The target is a bacterial 8-oxo-dGTP diphosphatase.

Target sequence: MIEYTQRKNEMKRNVNIIVVFNQNKSKVLMCKRKKAPFKGLYNFVGGKIEPNEDHLQAAYRELAEETNISKTDIELIHFMDFTYYLDDTLLETYIGTLSTNVDIHGEENQLAWIKLTDDFKDLNRFAGNGNIYHILKEISLMMPF

Starting antibody Fv, with its heavy chain (HC) and light chain (LC) each numbered sequentially: VH: QVQLQESGPGLVKPSETLSLTCTVSGFPIIDYDLHWVRQAPGKGLEWLGVIFNSGKTVYNTPFTSRLTISVDTSKNQFSLKLSSVTAADTAVYYCARSGKKYLLHWGQGTLVTVSS VL: EIVLTQSPDFQSVTPKEKVTITCRASQSVDDELHWYQQKPDQSPKLLIKHGDTLQSGIPSRFSGSGSGTDFTLTINSLEAEDAATYYCQQYDDFPVTFGQGTKLEIK

A model of the two together, with the target as the first chain:
Amino acid sequence: MIEYTQRKNEMKRNVNIIVVFNQNKSKVLMCKRKKAPFKGLYNFVGGKIEPNEDHLQAAYRELAEETNISKTDIELIHFMDFTYYLDDTLLETYIGTLSTNVDIHGEENQLAWIKLTDDFKDLNRFAGNGNIYHILKEISLMMPF
Amino acid sequence: QVQLQESGPGLVKPSETLSLTCTVSGFPIIDYDLHWVRQAPGKGLEWLGVIFNSGKTVYNTPFTSRLTISVDTSKNQFSLKLSSVTAADTAVYYCARSGKKYLLHWGQGTLVTVSS
Amino acid sequence: EIVLTQSPDFQSVTPKEKVTITCRASQSVDDELHWYQQKPDQSPKLLIKHGDTLQSGIPSRFSGSGSGTDFTLTINSLEAEDAATYYCQQYDDFPVTFGQGTKLEIK
Repeated sequence: MIEYTQRKNEMKRNVNIIVVFNQNKSKVLMCKRKKAPFKGLYNFVGGKIEPNEDHLQAAYRELAEETNISKTDIELIHFMDFTYYLDDTLLETYIGTLSTNVDIHGEENQLAWIKLTDDFKDLNRFAGNGNIYHILKEISLMMPF
Repeated sequence: QVQLQESGPGLVKPSETLSLTCTVSGFPIIDYDLHWVRQAPGKGLEWLGVIFNSGKTVYNTPFTSRLTISVDTSKNQFSLKLSSVTAADTAVYYCARSGKKYLLHWGQGTLVTVSS
Repeated sequence: EIVLTQSPDFQSVTPKEKVTITCRASQSVDDELHWYQQKPDQSPKLLIKHGDTLQSGIPSRFSGSGSGTDFTLTINSLEAEDAATYYCQQYDDFPVTFGQGTKLEIK
């Protein structure tokens, strides 16, 4: 138990994703990956957590950098962590719903609103070998919509 | 549109404090990490430090005892103070906003000369 | 501290020629290596981010490659306007560091 917790905290790579729902929770915000693996496929907004950075503020920072969404437009909640021991990676998942409809843009990202009725198991459109579907499924089971 | 603009005295006497302000527009300062970078005449780029969107700072090792970066959210400004300056601190000073670990938006730079 | 070493320090180049600039990191920076162009009396301009990704608005004659410790910036057909100093920069670990620069001049 203690040793497992220490190994989790010692991961080389700490990353986050931010699952953003539009105001009426009918769509989720996604961006196209620019690099392999999964080049050209949709993924959630996210990035690397900088050393000694507050993890919640890092999620807000990544969101602003990729989408121009301000921390005043959304409240992020830390939802779940995933540990990938073979890749030495800790993935933190944050969720939030926009309080208003805002124009979403960023010079870095090809952004899209994807309907929650879409087929997230479609590996020709969605990155992560099924992880996108899994994460959205976990959110729907644990959080009322 | 995103803009950053450095301002402050162009001449500072040795042993005094260099003080610069970066005024930003086109984005709320509270959402982003903000950096100072300098370049001595004819030399390369030197990173000075960052202030995170949380207000926490990280400074480059040679400057940890002399450098202060701070934010004034009401003015959409952040600042640099470098104490006990010498001629080696003569440089063009840039403020910048980071993207995903790169510096995409830069100010125009302001030359500060340290001279008696 | 991660040291970035660029090569060459200086190169005089004929227009339309291919130019290659290298950046070697003292330890792995994964893909957190970025390239900038700086013309005299101007701020640095981002060219390539994350090793190989061309920044929006940058001409396609610029390309980047590499990961880990060895990175390359390539200009496939040099234009006169490409005369500048080029810097690599890493942000994989603090402090953020830059290479010493590579100055390109036109013959």

All structures and binding effects here are computed rather than measured, and may be mistaken.

Problem 1. HC Lys100, in CDR-H3, forms salt bridges with target Glu62 and Glu66 and a hydrogen bond to the backbone of target Gly46. Is HC K100H deleterious to binding?

Solution. Yes, it is predicted to be highly deleterious. The variant cannot be placed reliably on the target. Histidine is shorter than lysine and mostly uncharged, so it probably can neither reach nor complement these glutamates. The starting design remains the template, the best design so far, on which the next round builds.

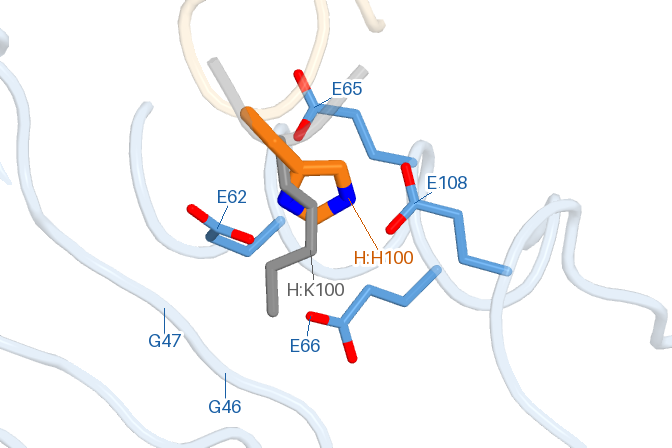
HC K100H, with the old side chain gray, the new one orange, and target residues including Gly46, Glu62 and Glu66 blue. These views use one predicted model apiece and draw its polar contacts as dashes; the text follows the consensus of the predictions, so the two can differ.

Problem 2. LC Thr53, in CDR-L2, only grazes target Lys34 and Lys35. Would LC T53A make the binder better?

Solution. Probably not; predicted binding looks unchanged. Alanine makes no lasting contact, and the threonine apparently contributes little in this template. The substitution is not kept.

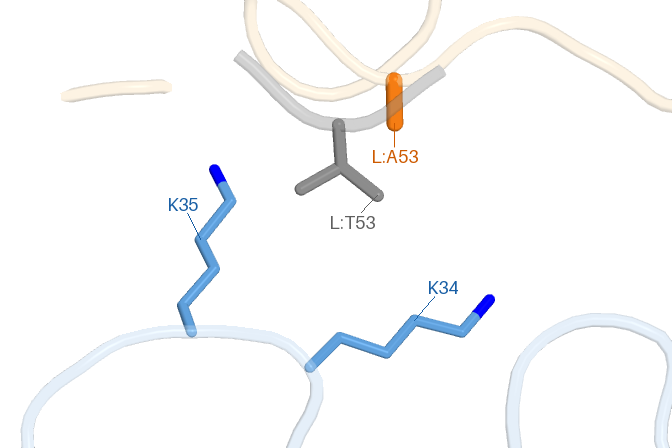
LC T53A beside target Lys34 and Lys35.

Problem 3. HC Asn53, in CDR-H2, lies against target Gln57 and hydrogen-bonds to its backbone. Would the HC N53Y variant outcompete the template for the target?

Solution. No, it is predicted to lose by a wide margin. No dependable bound structure emerges, so the reason is uncertain, but a bulky ring may not fit where a small amide approaches the target's backbone. Asparagine stays.

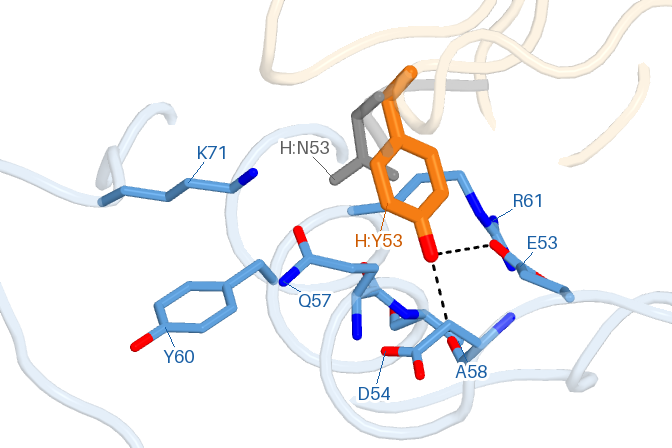
HC N53Y among target residues including Gln57, Tyr60, Arg61 and Lys71.

Problem 4. LC Asp92, in CDR-L3, has only marginal contact with target Lys48. Does LC D92S make this a better binder?

Solution. No, as modelled it is no different. Serine has no stable partner on the target. The aspartate's charge seems too loosely engaged with the lysine to be missed, and the template stands.

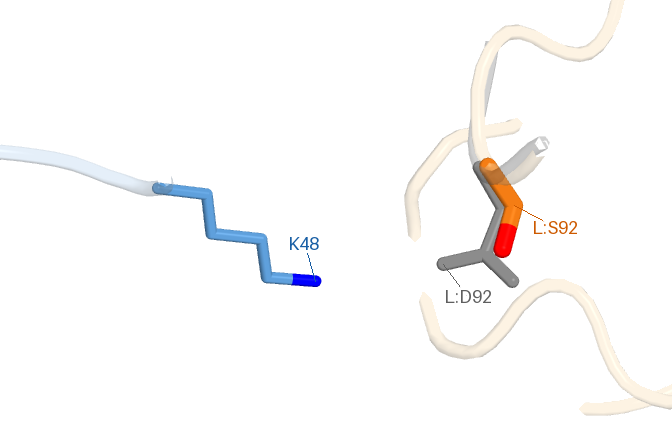
LC D92S near target Lys48.

Problem 5. HC Asp33, in CDR-H1, forms a salt bridge with target Arg61 and sits close to target Glu53 and Glu65. Is HC D33N predicted to strengthen or weaken binding?

Solution. It is predicted to strengthen it greatly. Asparagine still rests against target Arg61 and now hydrogen-bonds to target Glu50 and Glu53. A neutral amide of similar size probably turns repulsion into hydrogen bonding. That appears to outweigh losing the salt bridge, along with contacts elsewhere to target Lys35 and Glu108. HC D33N enters the template.

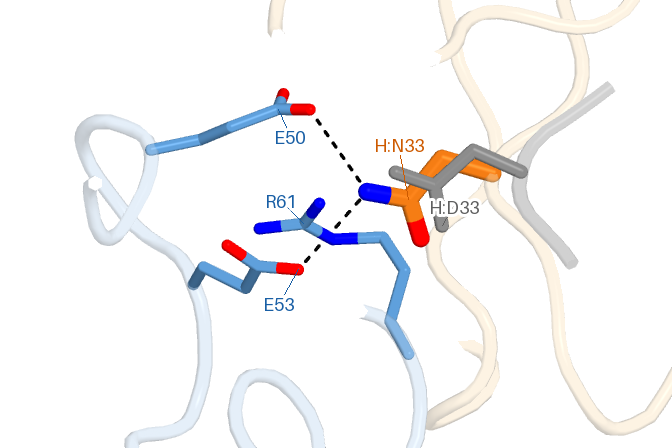
HC D33N with target Glu50, Glu53 and Arg61.

Problem 6. HC Leu104, in CDR-H3, brushes target Glu107, while LC Tyr91, in CDR-L3, packs against target Glu50 and hydrogen-bonds to it. Does HC L104R/LC Y91V sacrifice binding strength?

Solution. Yes, predicted strength is sacrificed. The arginine gains a salt bridge to target Glu107, but the valine loses touch with the target, and HC Asn33 and HC Phe52 also let go of target Glu50. The loss around that glutamate may be the cause, though neither substitution is tested alone. Both are dropped.

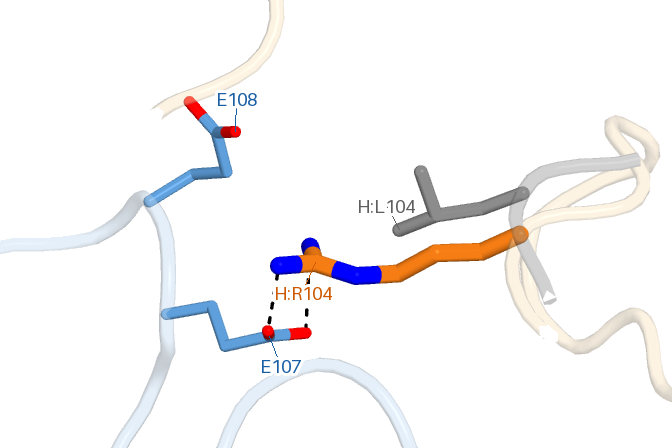
HC L104R with target Glu107 and Glu108.

Problem 7. HC Gly99, in CDR-H3, makes glancing contact with target Glu65. Is HC G99L deleterious to binding?

Solution. No; it is predicted to be advantageous. Leucine packs against target Glu65, and neighbouring HC Lys100 settles against target Glu62, although HC Arg97 loses a salt bridge to target Glu107. The added side chain probably fills space that glycine leaves empty, since even a glutamate offers a nonpolar stem to lean on. HC G99L is carried forward.

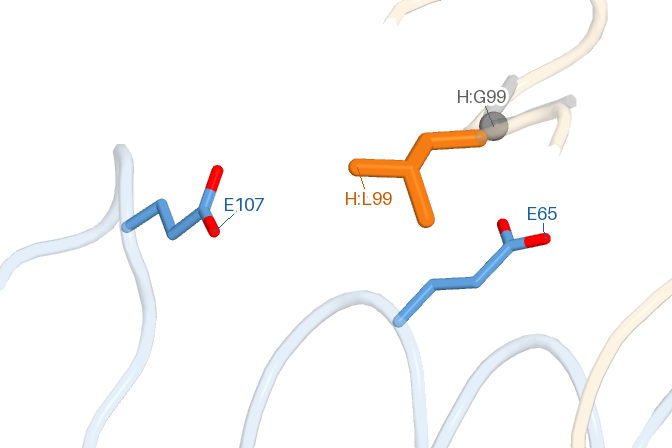
HC G99L with target Glu65 and Glu107.

Problem 8. HC Lys101, in CDR-H3, lies against target Glu50, and in the current template LC Thr53 hydrogen-bonds to target Lys35. Would HC K101R/LC T53D make the binder better?

Solution. Probably, yes; computed binding improves. Arginine keeps the packing and adds a hydrogen bond to the backbone of target Ile49. The aspartate rests against target Lys35, though near the like charge of target Glu108. Arginine's longer reach, an acid beside a lysine, or both could be responsible. The pair joins the template.

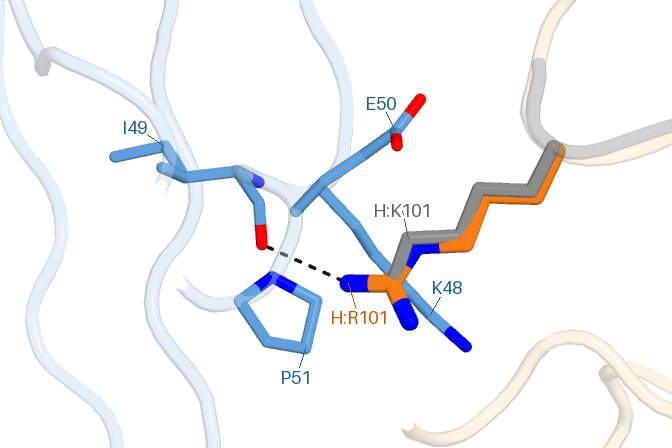
HC K101R with target Lys48, Ile49, Glu50 and Pro51.

Problem 9. HC Asn53 still hydrogen-bonds to the backbone of target Gln57, and its own backbone bonds to target Lys71. LC Tyr91 hydrogen-bonds to target Glu50. Would the HC N53D/LC Y91F variant outcompete the template?

Solution. No, it would be expected to lose. The aspartate forms a salt bridge with target Lys71, but gives up the asparagine's hydrogen bonds and lies near acidic target Glu53, which HC Asn33 no longer bonds. Phenylalanine still touches target Glu50 but lacks the hydroxyl to bond with it. Either substitution could be costly, and neither is kept.

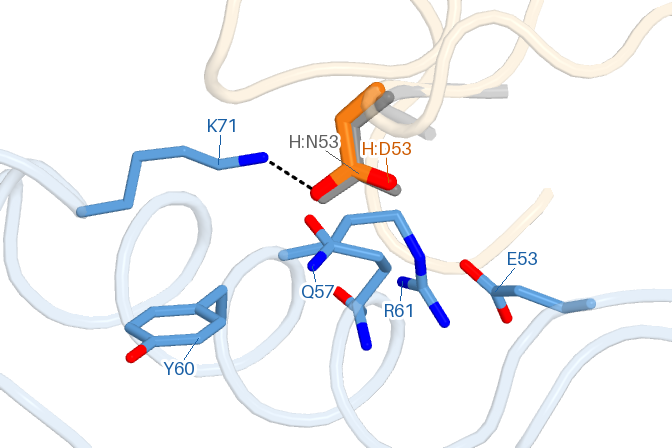
HC N53D among target residues including Glu53, Gln57 and Lys71.

Problem 10. HC Val58, in CDR-H2, leans on target Asn52. Does HC V58Y make this a better binder?

Solution. No, its predicted binding is much the same. Tyrosine leans on the same residue, while small packing shifts elsewhere go both ways. The larger ring seems to find nothing more to hold, so valine stays.

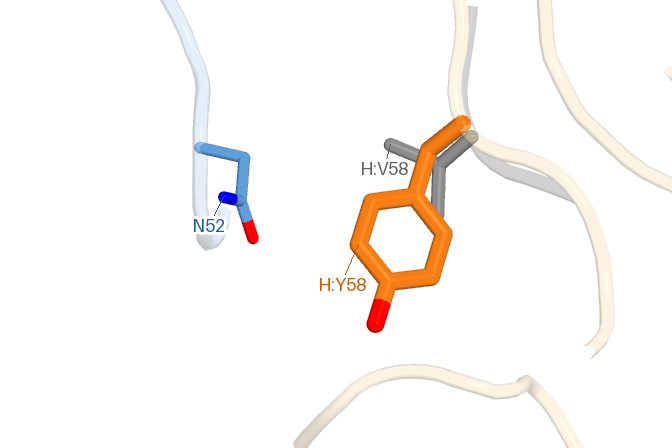
HC V58Y beside target Asn52.

Problem 11. LC Phe94, in CDR-L3, sits against target Pro51. Is LC F94V predicted to strengthen or weaken binding?

Solution. Neither; predicted binding stays about the same. Valine still meets the proline, and LC Tyr91 now does too, perhaps offsetting some lost packing at target Glu50 and Glu62. A smaller nonpolar side chain appears sufficient here. The template is unchanged.

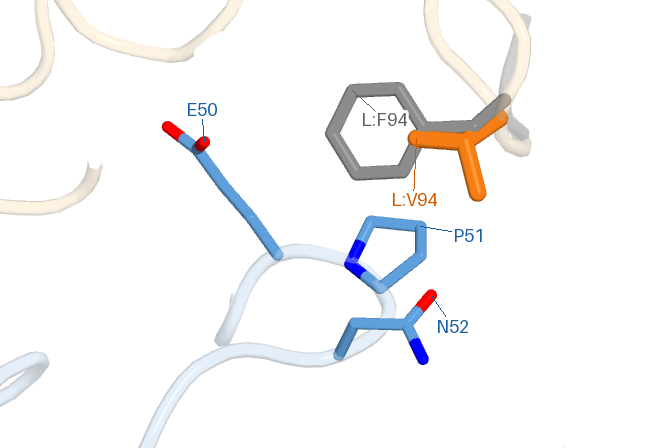
LC F94V with target Glu50, Pro51 and Asn52.

Problem 12. In CDR-H1, HC Pro28 skims target Ser70. HC Tyr32 packs against target Ala64 and Glu65, and hydrogen-bonds to target Asn68 and the backbone of target Ala64. Does HC P28A/Y32L sacrifice binding strength?

Solution. Yes, computed strength falls. Neither new residue keeps a steady hold on the target. Losing the tyrosine's ring and hydroxyl is the likelier cause, although the proline may help shape the loop and this round cannot separate them. Both substitutions are set aside.

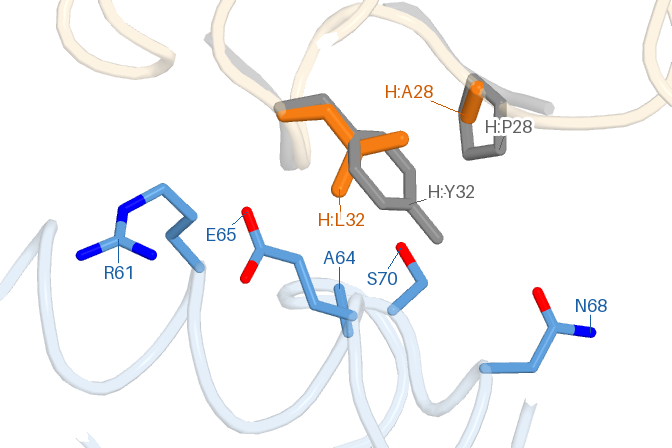
HC P28A/Y32L with target residues including Ala64, Glu65, Asn68 and Ser70.

Problem 13. HC Val58 still offers its nonpolar side chain to target Asn52. Is HC V58N deleterious to binding?

Solution. No, it is predicted to be neutral. The new side chain hardly reaches target Asn52, and HC Phe52 loses contact with that residue. With valine, tyrosine and asparagine faring alike, this position probably contributes little. The template keeps valine.

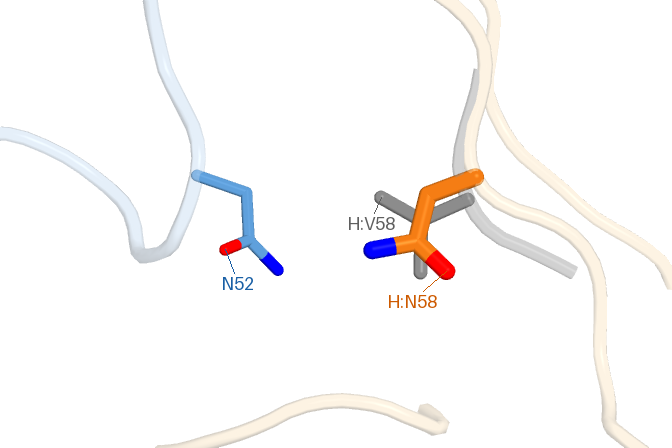
HC V58N beside target Asn52.

Problem 14. HC Arg101 lies along target Glu50 and hydrogen-bonds to the backbone of target Ile49. Would HC R101I make the binder better?

Solution. Probably not; predicted binding looks far worse. Isoleucine preserves the packing but not the hydrogen bond, and HC Lys56 no longer packs against target Asn52. Since the earlier lysine also lacks that bond, the size of the drop may partly reflect losing a positive charge beside a glutamate. Arginine stays.

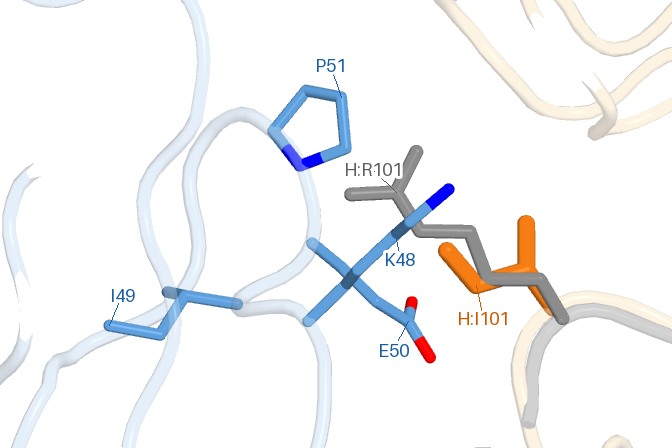
HC R101I with target Lys48, Ile49, Glu50 and Pro51.

Problem 15. LC Asp31, in CDR-L1, forms a salt bridge with target Lys48, and LC Asp52, in CDR-L2, does so with target Lys35. Would the LC D31E/D52T variant outcompete the template?

Solution. Plausibly not; as modelled they look evenly matched. Glutamate maintains the bridge to target Lys48. Threonine scarcely meets target Lys35, but LC Asp53 takes over that bridge and is no longer close to target Glu108. Neighbouring acids seem able to cover for each other. The pair is not adopted.

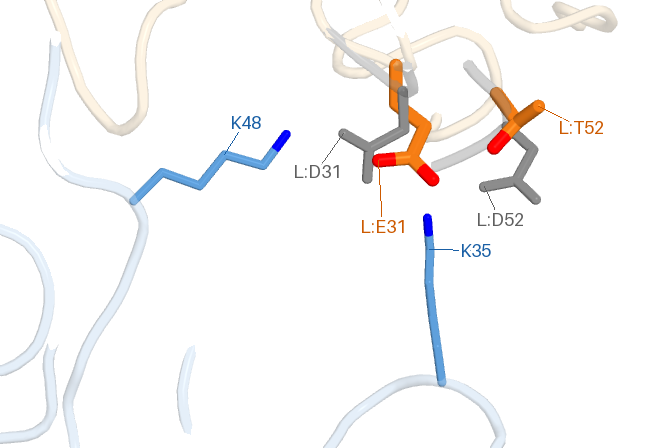
LC D31E/D52T with target Lys35 and Lys48.

Problem 16. HC Ser98, in CDR-H3, lightly touches target Glu65, and LC Tyr91 both packs against and hydrogen-bonds to target Glu50. Does HC S98H/LC Y91K make this a better binder?

Solution. No, it is predicted to be a worse one. Target Glu50 gains a hydrogen bond from the histidine and salt bridges from the lysine and HC Arg101, but loses its bond to HC Asn33. HC Arg101 also nears the like charge of target Lys48, and packing at target Asn52 is lost. The new partners may disturb a better arrangement, though the contacts do not settle the cause. Neither substitution is kept.

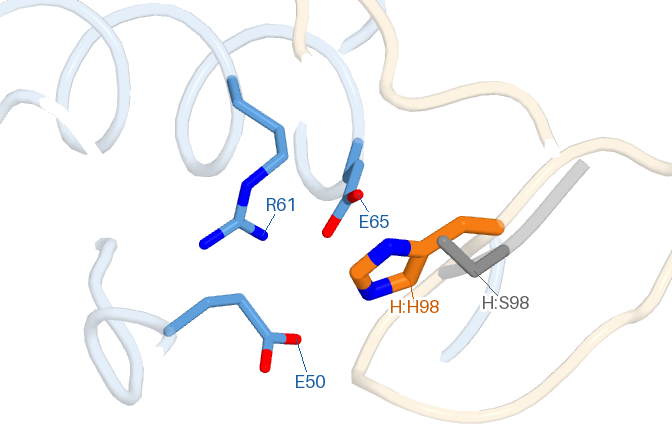
HC S98H with target Glu50, Arg61 and Glu65.

The best design of the series carries HC D33N/G99L/K101R and LC T53D, and is predicted to bind far better than the start.

Its sequence: VH: QVQLQESGPGLVKPSETLSLTCTVSGFPIIDYNLHWVRQAPGKGLEWLGVIFNSGKTVYNTPFTSRLTISVDTSKNQFSLKLSSVTAADTAVYYCARSLKRYLLHWGQGTLVTVSS VL: EIVLTQSPDFQSVTPKEKVTITCRASQSVDDELHWYQQKPDQSPKLLIKHGDDLQSGIPSRFSGSGSGTDFTLTINSLEAEDAATYYCQQYDDFPVTFGQGTKLEIK

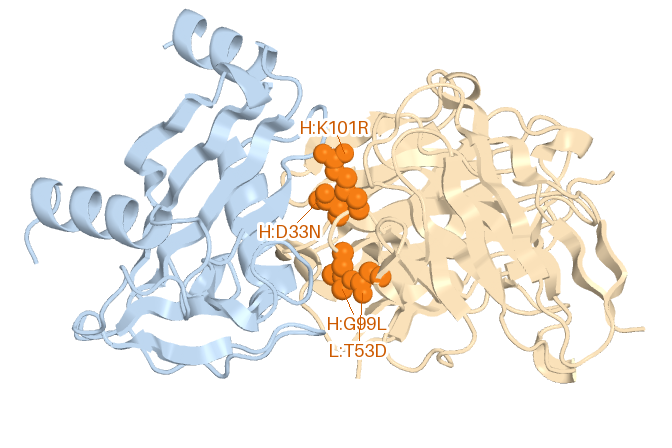
The final complex, with the target pale blue, the binder pale orange, and side chains that differ from the start as orange spheres.

What, then, does this target want? Against its glutamate-rich surface, the predictions favor long, positive side chains in CDR-H3: HC Lys100 for target Glu62 and Glu66, and HC Arg101 beside target Glu50. They favor a neutral hydrogen-bonding amide at HC position 33, a small amide at HC 53, and leucine's packing at HC 99. HC Tyr32 and LC Tyr91 also look worth keeping, though that evidence comes only from paired substitutions. Target Lys35 and Lys48 are met by LC acids, whose exact placement appears flexible, and HC 58, LC 92 and LC 94 tolerate the replacements tried.

The predictions disfavor an acid at HC 33, a bulky ring at HC 53, and loss of the long, charged side chain at HC 100 or 101. They also suggest judging any salt bridge by its surroundings, because nearby like charges or displaced hydrogen bonds can cost more than it gains.